Mutations at a nanobody interface with a glycosyl transferase

The target is a glycosyl transferase from Hyphomicrobiales, possibly a single domain of the enzyme. The site is a stretch of loops offering hydrophobic side chains, exposed backbone and a few charges. All structures and changes in binding described here come from computation, and none has been checked by experiment.

Target sequence: MPLTMRASWRERAVSKAPRFNLTACAIFREEAPFLAEWIRFHQSVGFEHFYLYNNFSTDDFKTVLEPFIQQGLVTLVDWPRPVGQLSAYKDCIRRHWREALWIGLFDIDEFLFAPDGRDVRSVLNAYRDLPGVCVWQAFYGSSGHVERPKGPLVEAYTMRAGPDITTAKTIVNPRMVYKPGVHLSKFLSGEAMDTHRRIIVPGMPPKLDILRINHYWSRSLADLDQKIRRGDASTSAPRDRDWHFDFESKLNVERDEAILKAMRRAG

Starting nanobody: QLQLVESGGGLVQAGGSMRLSCAASGSISGYTFGWHRQAPGKQRELVAAITNKGTYYDDSVKGRFTISRDNTKNTVYLQMNSLKVEDTAVYYCARWGDDDQKTAYWGQGTQVTVSS

Computed backbone of the complex, before any changes:
Amino acid sequence: MPLTMRASWRERAVSKAPRFNLTACAIFREEAPFLAEWIRFHQSVGFEHFYLYNNFSTDDFKTVLEPFIQQGLVTLVDWPRPVGQLSAYKDCIRRHWREALWIGLFDIDEFLFAPDGRDVRSVLNAYRDLPGVCVWQAFYGSSGHVERPKGPLVEAYTMRAGPDITTAKTIVNPRMVYKPGVHLSKFLSGEAMDTHRRIIVPGMPPKLDILRINHYWSRSLADLDQKIRRGDASTSAPRDRDWHFDFESKLNVERDEAILKAMRRAG
Amino acid sequence: QLQLVESGGGLVQAGGSMRLSCAASGSISGYTFGWHRQAPGKQRELVAAITNKGTYYDDSVKGRFTISRDNTKNTVYLQMNSLKVEDTAVYYCARWGDDDQKTAYWGQGTQVTVSS
Repeated sequence: MPLTMRASWRERAVSKAPRFNLTACAIFREEAPFLAEWIRFHQSVGFEHFYLYNNFSTDDFKTVLEPFIQQGLVTLVDWPRPVGQLSAYKDCIRRHWREALWIGLFDIDEFLFAPDGRDVRSVLNAYRDLPGVCVWQAFYGSSGHVERPKGPLVEAYTMRAGPDITTAKTIVNPRMVYKPGVHLSKFLSGEAMDTHRRIIVPGMPPKLDILRINHYWSRSLADLDQKIRRGDASTSAPRDRDWHFDFESKLNVERDEAILKAMRRAG
Repeated sequence: QLQLVESGGGLVQAGGSMRLSCAASGSISGYTFGWHRQAPGKQRELVAAITNKGTYYDDSVKGRFTISRDNTKNTVYLQMNSLKVEDTAVYYCARWGDDDQKTAYWGQGTQVTVSS
């Protein structure tokens, strides 16, 4: 039973103003080396809280997250569920819909920002009439790094795929979600649209000008190899090594440093 | 199993009009539908799409093509006006599944030929 079918949107609409404007929800496994940069980056662009779901991690994620939990920035949930991504999104919405105006449903390897350097909350003000905003992705490859480079991920991985390799993730109004999805959610009324107010269907050219996600899909080649060995949090399917390295070979065709330019503009 | 059957294709002179139909074997309400086309030797490309709340058009057809639906007839339409020779292709109807648009269901296609 979808969370939203058990409670009317009118009951949700009588809530007081939400504690947070913009939040994110992510499931993760073995992401300790990457969590701190992801949290700090998203805080710098306007995210006020993070709902993080641990899915079978064996690394030092708790030590990494502890200062953020103490600051009140992170809610950490243990989520030992096979194929647990959609159930984590559903749990997050059910528990936290009252406290957040927006929840971004995206992953630890995905960095969401406005290329012009604006606070994402300011951008989203133009879309309050939508039940969700879809944000197109630029897919980034290893940029030739075999081993994980030292320093910020966003500085190391600067090569991306062309626009034909893309998809979207959604920032949702949790009051309106009928059924969450990995890319597209279903809503009690209306539909999510991109920042050009287009419906989202496969085969559309992306719009990366107002909001975008850099999807650091491979990271280093060593990190990609470990990702393949771990499996996919959204499905139970094993990961095909030949397919993954073939796909990675297509992600390093264009230098794109828009995220670094956006960071300078914000500063 | 969902079946999609396209019809309405044929030969038309440049500047003319044609309407394609996509009859679905089940309810179309709540689903996303698209029209794609494939010219010989080229990849299939999205032409237009429709949901409950909106439409999308490729730039090459904006202002000339209109996608619509009739839920009572379980049919999706593509009205094509001001046709050009480059619109010549096999046109396919597609419906995307409720699985985050991962699954697509395709019709067999209908040929549209635009002569000069």

Numbering is sequential along each chain and follows no antibody scheme. Initially, binder Thr32, Ala49 and Trp96 surround target Val201, while binder Leu46 and Tyr56 rest against target Met204. Binder Thr51 hydrogen-bonds to target Glu191, and binder Asp100 and Gln101 to the target's backbone. Each variant is compared with the parent sequence, meaning the best design so far.

1. Ala49Val with Lys53Ala, both in CDR2, is predicted to bind far worse. In the parent sequence, Ala49 sits against target Val201 and Lys53 against target Gly190 and Glu191. Valine might crowd the first contact and alanine shrink the second, but the variant has no reliable pose to show this. Neither mutation is kept.

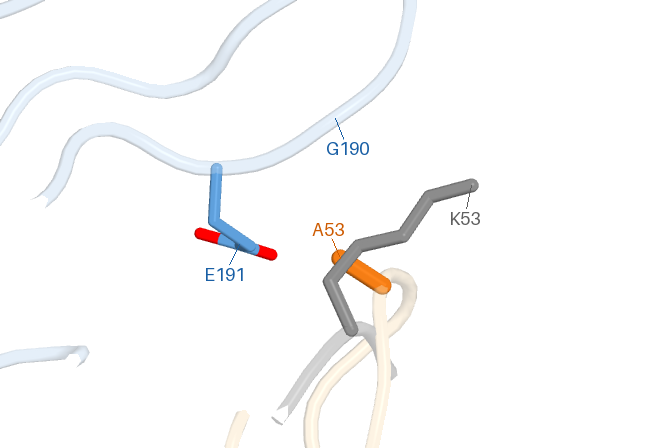
Lys53Ala beside target Gly190 and Glu191, with the old side chain gray, the new one orange and target residues blue. Throughout, dashed lines are the polar contacts of just the one model drawn; the text follows the consensus of the predictions, so the two can differ.

2. Asn52Gly with Gln101Tyr is predicted to bind better. In CDR3, tyrosine preserves glutamine's hydrogen bond to the target Ile200 backbone and its packing against Leu184 and Pro202, while also reaching Val201. Binder Gly52 grazes target Glu191, where asparagine had no stable contact. Either change could help, and both enter the parent sequence.

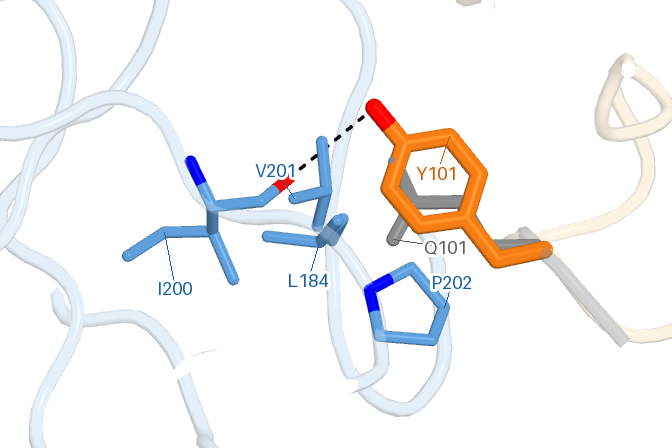
Gln101Tyr with target Leu184, Ile200, Val201 and Pro202.

3. For Tyr56Lys with Tyr101Pro, the predicted effect is strongly negative. Lys56 only brushes target Ile199, whereas the aromatic ring lay against Ile199 and Met204. Proline, which cannot donate a hydrogen bond, loses the one to target Ile200, and the nanobody docks differently. The parent sequence stays.

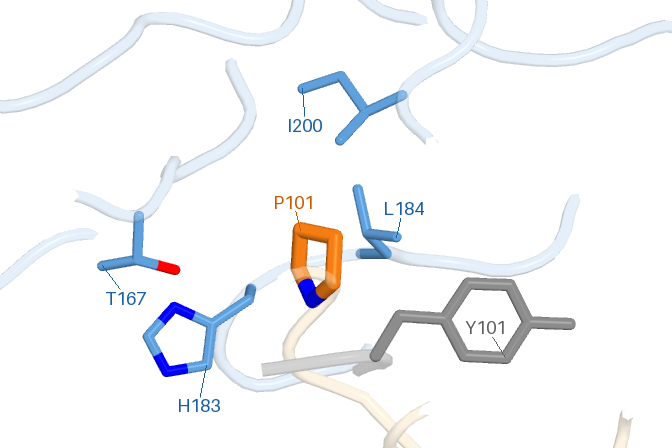
Tyr101Pro near target His183, Leu184 and Ile200, with the old binder laid onto the new pose.

4. Lys53Gly with Asp98Glu is predicted to bind much worse. Gly53 retains a backbone hydrogen bond to target Glu191 but loses lysine's packing. Glu98 preserves the salt bridge to target Lys186, yet binder Asp100 loses its bonds to the target His183 and Leu184 backbone. New contacts elsewhere apparently fail to compensate, and the pair is dropped.

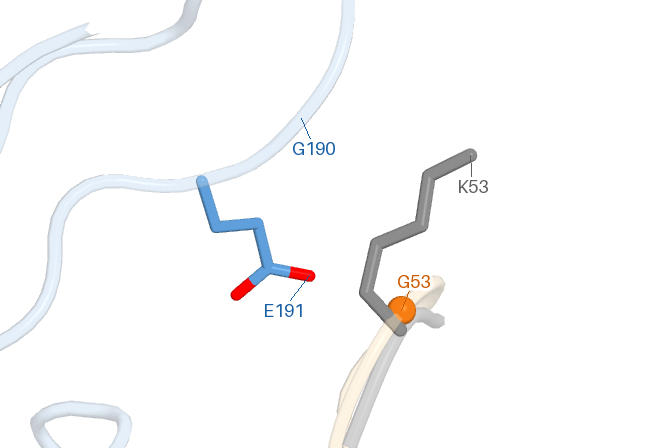
Lys53Gly with target Gly190 and Glu191.

5. Gly54Ile with Tyr101Val has a large negative predicted effect. Gly54 lay close to target Glu191 and Ile199, perhaps leaving little room for isoleucine, and valine lacks tyrosine's reach and hydroxyl. The variant cannot be placed with confidence, so these explanations are tentative. The parent sequence is unchanged.

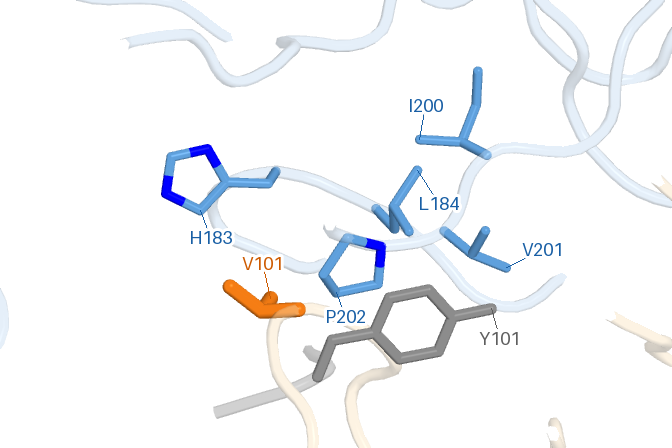
Tyr101Val near target Leu184, Ile200 and Pro202, with the variant laid onto the earlier design's pose.

6. For Phe33Val with Thr51Arg, the predicted effect is positive. Arginine replaces threonine's hydrogen bond to target Glu191 with a salt bridge, still lies against Ile199, and bonds to the Ile200 backbone. Binder Thr55 gains a backbone hydrogen bond with target Ile199, although binder Lys53 leaves Glu191. Position 33 makes no lasting target contact either way, so arginine's length and charge are the likelier cause, though an indirect role for Val33 remains possible. Both are carried forward.

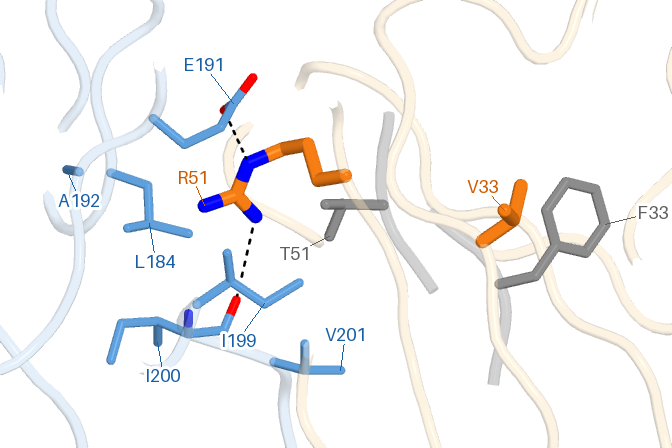
Thr51Arg and Phe33Val with target Glu191, Ile199, Ile200 and Val201.

7. Arg51Tyr with Gly52Asn is predicted to bind far worse. Tyrosine still touches target Ile199 but gives up the Glu191 salt bridge and the Ile200 hydrogen bond, suggesting that bulk cannot substitute for arginine's polar end. Asn52 finds no steady partner, and binder Thr55 loses its backbone bond. Neither mutation is retained.

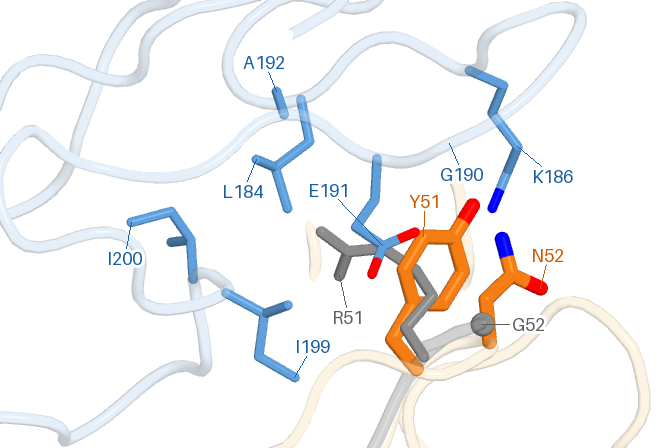
Arg51Tyr and Gly52Asn with target Glu191, Ile199 and Ile200.

8. Gly52Ser with Tyr101Pro has a strongly negative predicted effect. Binder residues 52 to 54 gain backbone hydrogen bonds to target Glu191. Proline, however, keeps only the contact with target Pro202, and binder Asp100 releases target His183. The CDR3 losses seem to outweigh the CDR2 gains, and the parent sequence stands.

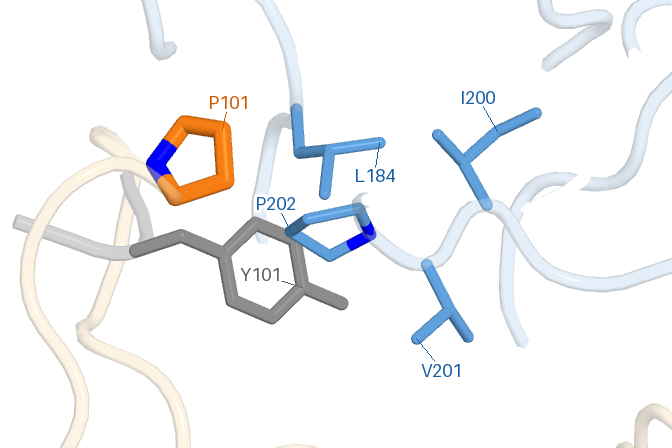
Tyr101Pro with target Leu184, Ile200, Val201 and Pro202.

9. Arg51Ile with Thr55Ser is predicted to bind much worse. No trustworthy pose emerges, so the new contacts are unknown. Chemically, an isoleucine side chain can supply neither arginine's salt bridge to target Glu191 nor a hydrogen bond to Ile200, while serine's contribution is unclear. Both are discarded.

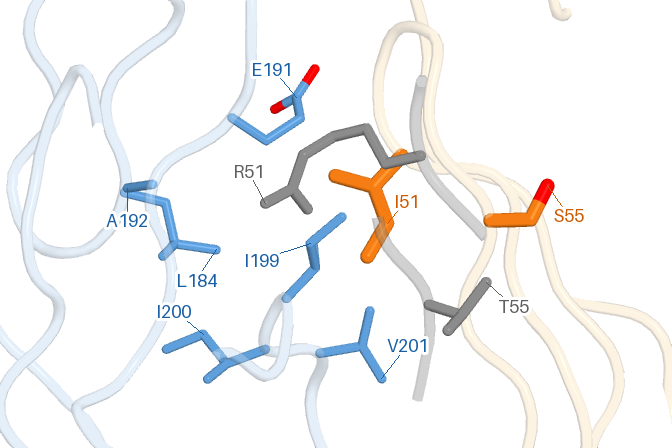
Arg51Ile and Thr55Ser with target Glu191, Ile199 and Ile200.

10. For Trp96Met with Tyr101Leu, the predicted effect is negative. Tryptophan's broad ring spans target Val201 and Pro202, whereas methionine reaches only Pro202. Leucine rests against target His183, Leu184 and Ile200 without tyrosine's hydrogen bond. Hydrophobic character alone appears insufficient for this pair, which is set aside.

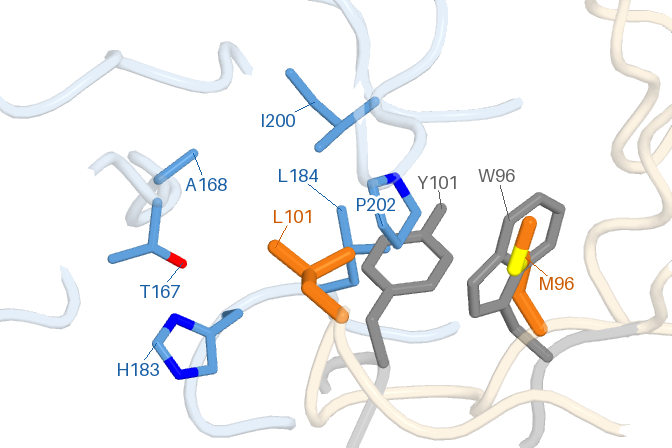
Tyr101Leu and Trp96Met near target Leu184, Ile200 and Pro202, with the old binder laid onto the new pose.

11. Arg51Asn with Gly54Arg is predicted to bind far worse. The short Asn51 holds none of arginine's contacts, and Arg54 lies against target Ile199 without restoring the Glu191 salt bridge. The pose shifts, and binder Thr55 and Asp100 lose hydrogen bonds. Where the charge sits probably matters. The parent sequence remains.

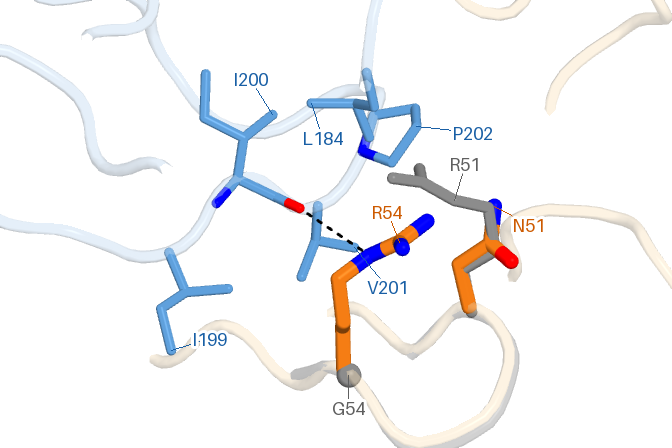
Arg51Asn and Gly54Arg near target Ile199, Ile200 and Val201, with the old binder laid onto the new pose.

12. Tyr56Met with Tyr101Val is predicted to bind worse. Methionine maintains the contacts with target Arg198 and Met204 but misses Pro205. Valine loses the bond to target Ile200 and merely skims Pro202. A salt bridge forms between binder Asp59 and target Lys207, while that between binder Asp98 and target Lys186 disappears. The smaller side chains probably cover the loop less well, and neither is kept.

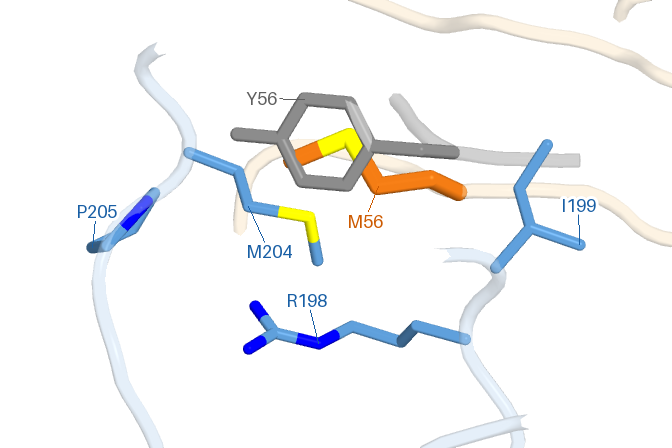
Tyr56Met with target Arg198, Ile199, Met204 and Pro205.

13. Asp100Glu with Tyr101Gln has a positive predicted effect. The longer glutamate preserves the hydrogen bonds to the target backbone at Val182, His183 and Leu184, while its packing moves from His183 to Gly181 and Val182. Glutamine, the starting residue at 101, still bonds to target Ile200. Glutamate may fit this loop better, but the contributions cannot be separated. Both join the parent sequence.

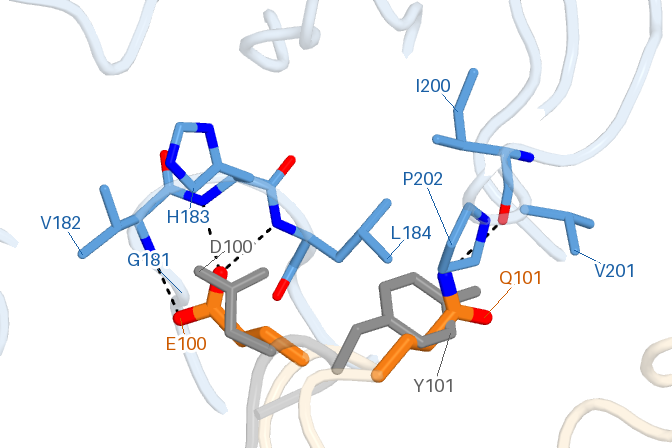
Asp100Glu and Tyr101Gln with target Gly181 to Leu184 and Ile200 to Pro202.

14. Thr32Ile with Thr55Glu is predicted to bind much worse. Isoleucine meets target Val201 as threonine did. Glu55 loses the backbone pairing with target Ile199 and only grazes that segment, while binder Arg51 lets go of target Ile199 and Ile200. This suggests that CDR2 is seated less closely. The pair is rejected.

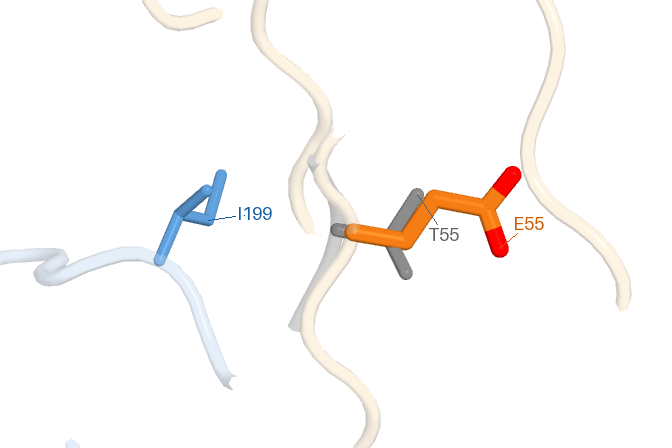
Thr55Glu with target Ile199.

15. For Arg51His with Tyr56Phe, the predicted effect is negative. Histidine, shorter and mostly neutral, hydrogen-bonds to target Glu191 but lacks the salt bridge and the contacts with Ile199 and Ile200. Binder Thr32 also leaves target Val201. Phenylalanine reproduces tyrosine's packing, which points tentatively to position 51 as the cause. The parent sequence is retained.

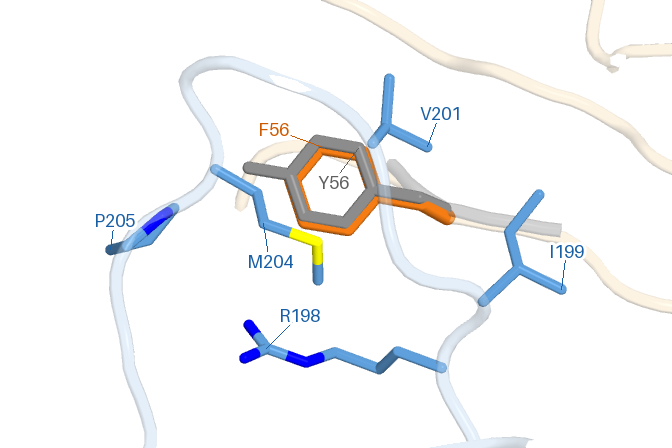
Tyr56Phe with target Arg198, Met204 and Pro205.

The best design overall is variant 13, which differs from the start by Phe33Val, Thr51Arg, Asn52Gly and Asp100Glu. It is predicted to bind far better than the starting nanobody, and its interface is modelled with confidence.

Final sequence: QLQLVESGGGLVQAGGSMRLSCAASGSISGYTVGWHRQAPGKQRELVAAIRGKGTYYDDSVKGRFTISRDNTKNTVYLQMNSLKVEDTAVYYCARWGDDEQKTAYWGQGTQVTVSS

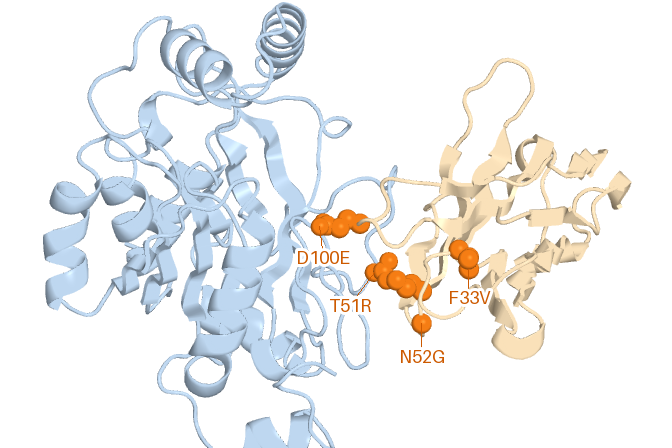
The final complex, with the target pale blue, the binder pale orange and side chains that differ from the start as orange spheres.

Because the mutations come in pairs, preferences at single positions are inferences. In CDR2, the predictions favor a long, positive arginine at 51, reaching both target Glu191 and the Ile200 backbone. They also favor Thr55, whose backbone pairs with target Ile199, and an aromatic ring at 56 across target Arg198, Met204 and Pro205. Binder Thr32, Leu46, Ala49 and Trp96 supply the packing around target Val201.

In CDR3, the predictions favor aspartate at 98 opposite target Lys186, glutamate at 100 along the target backbone from Val182 to Leu184, and a residue at 101 that both packs and hydrogen-bonds to target Ile200, as glutamine and tyrosine do. They argue against proline or aliphatic residues at 101, bulky residues at 54, replacing Arg51, and changes that cost hydrogen bonds to the target's exposed backbone.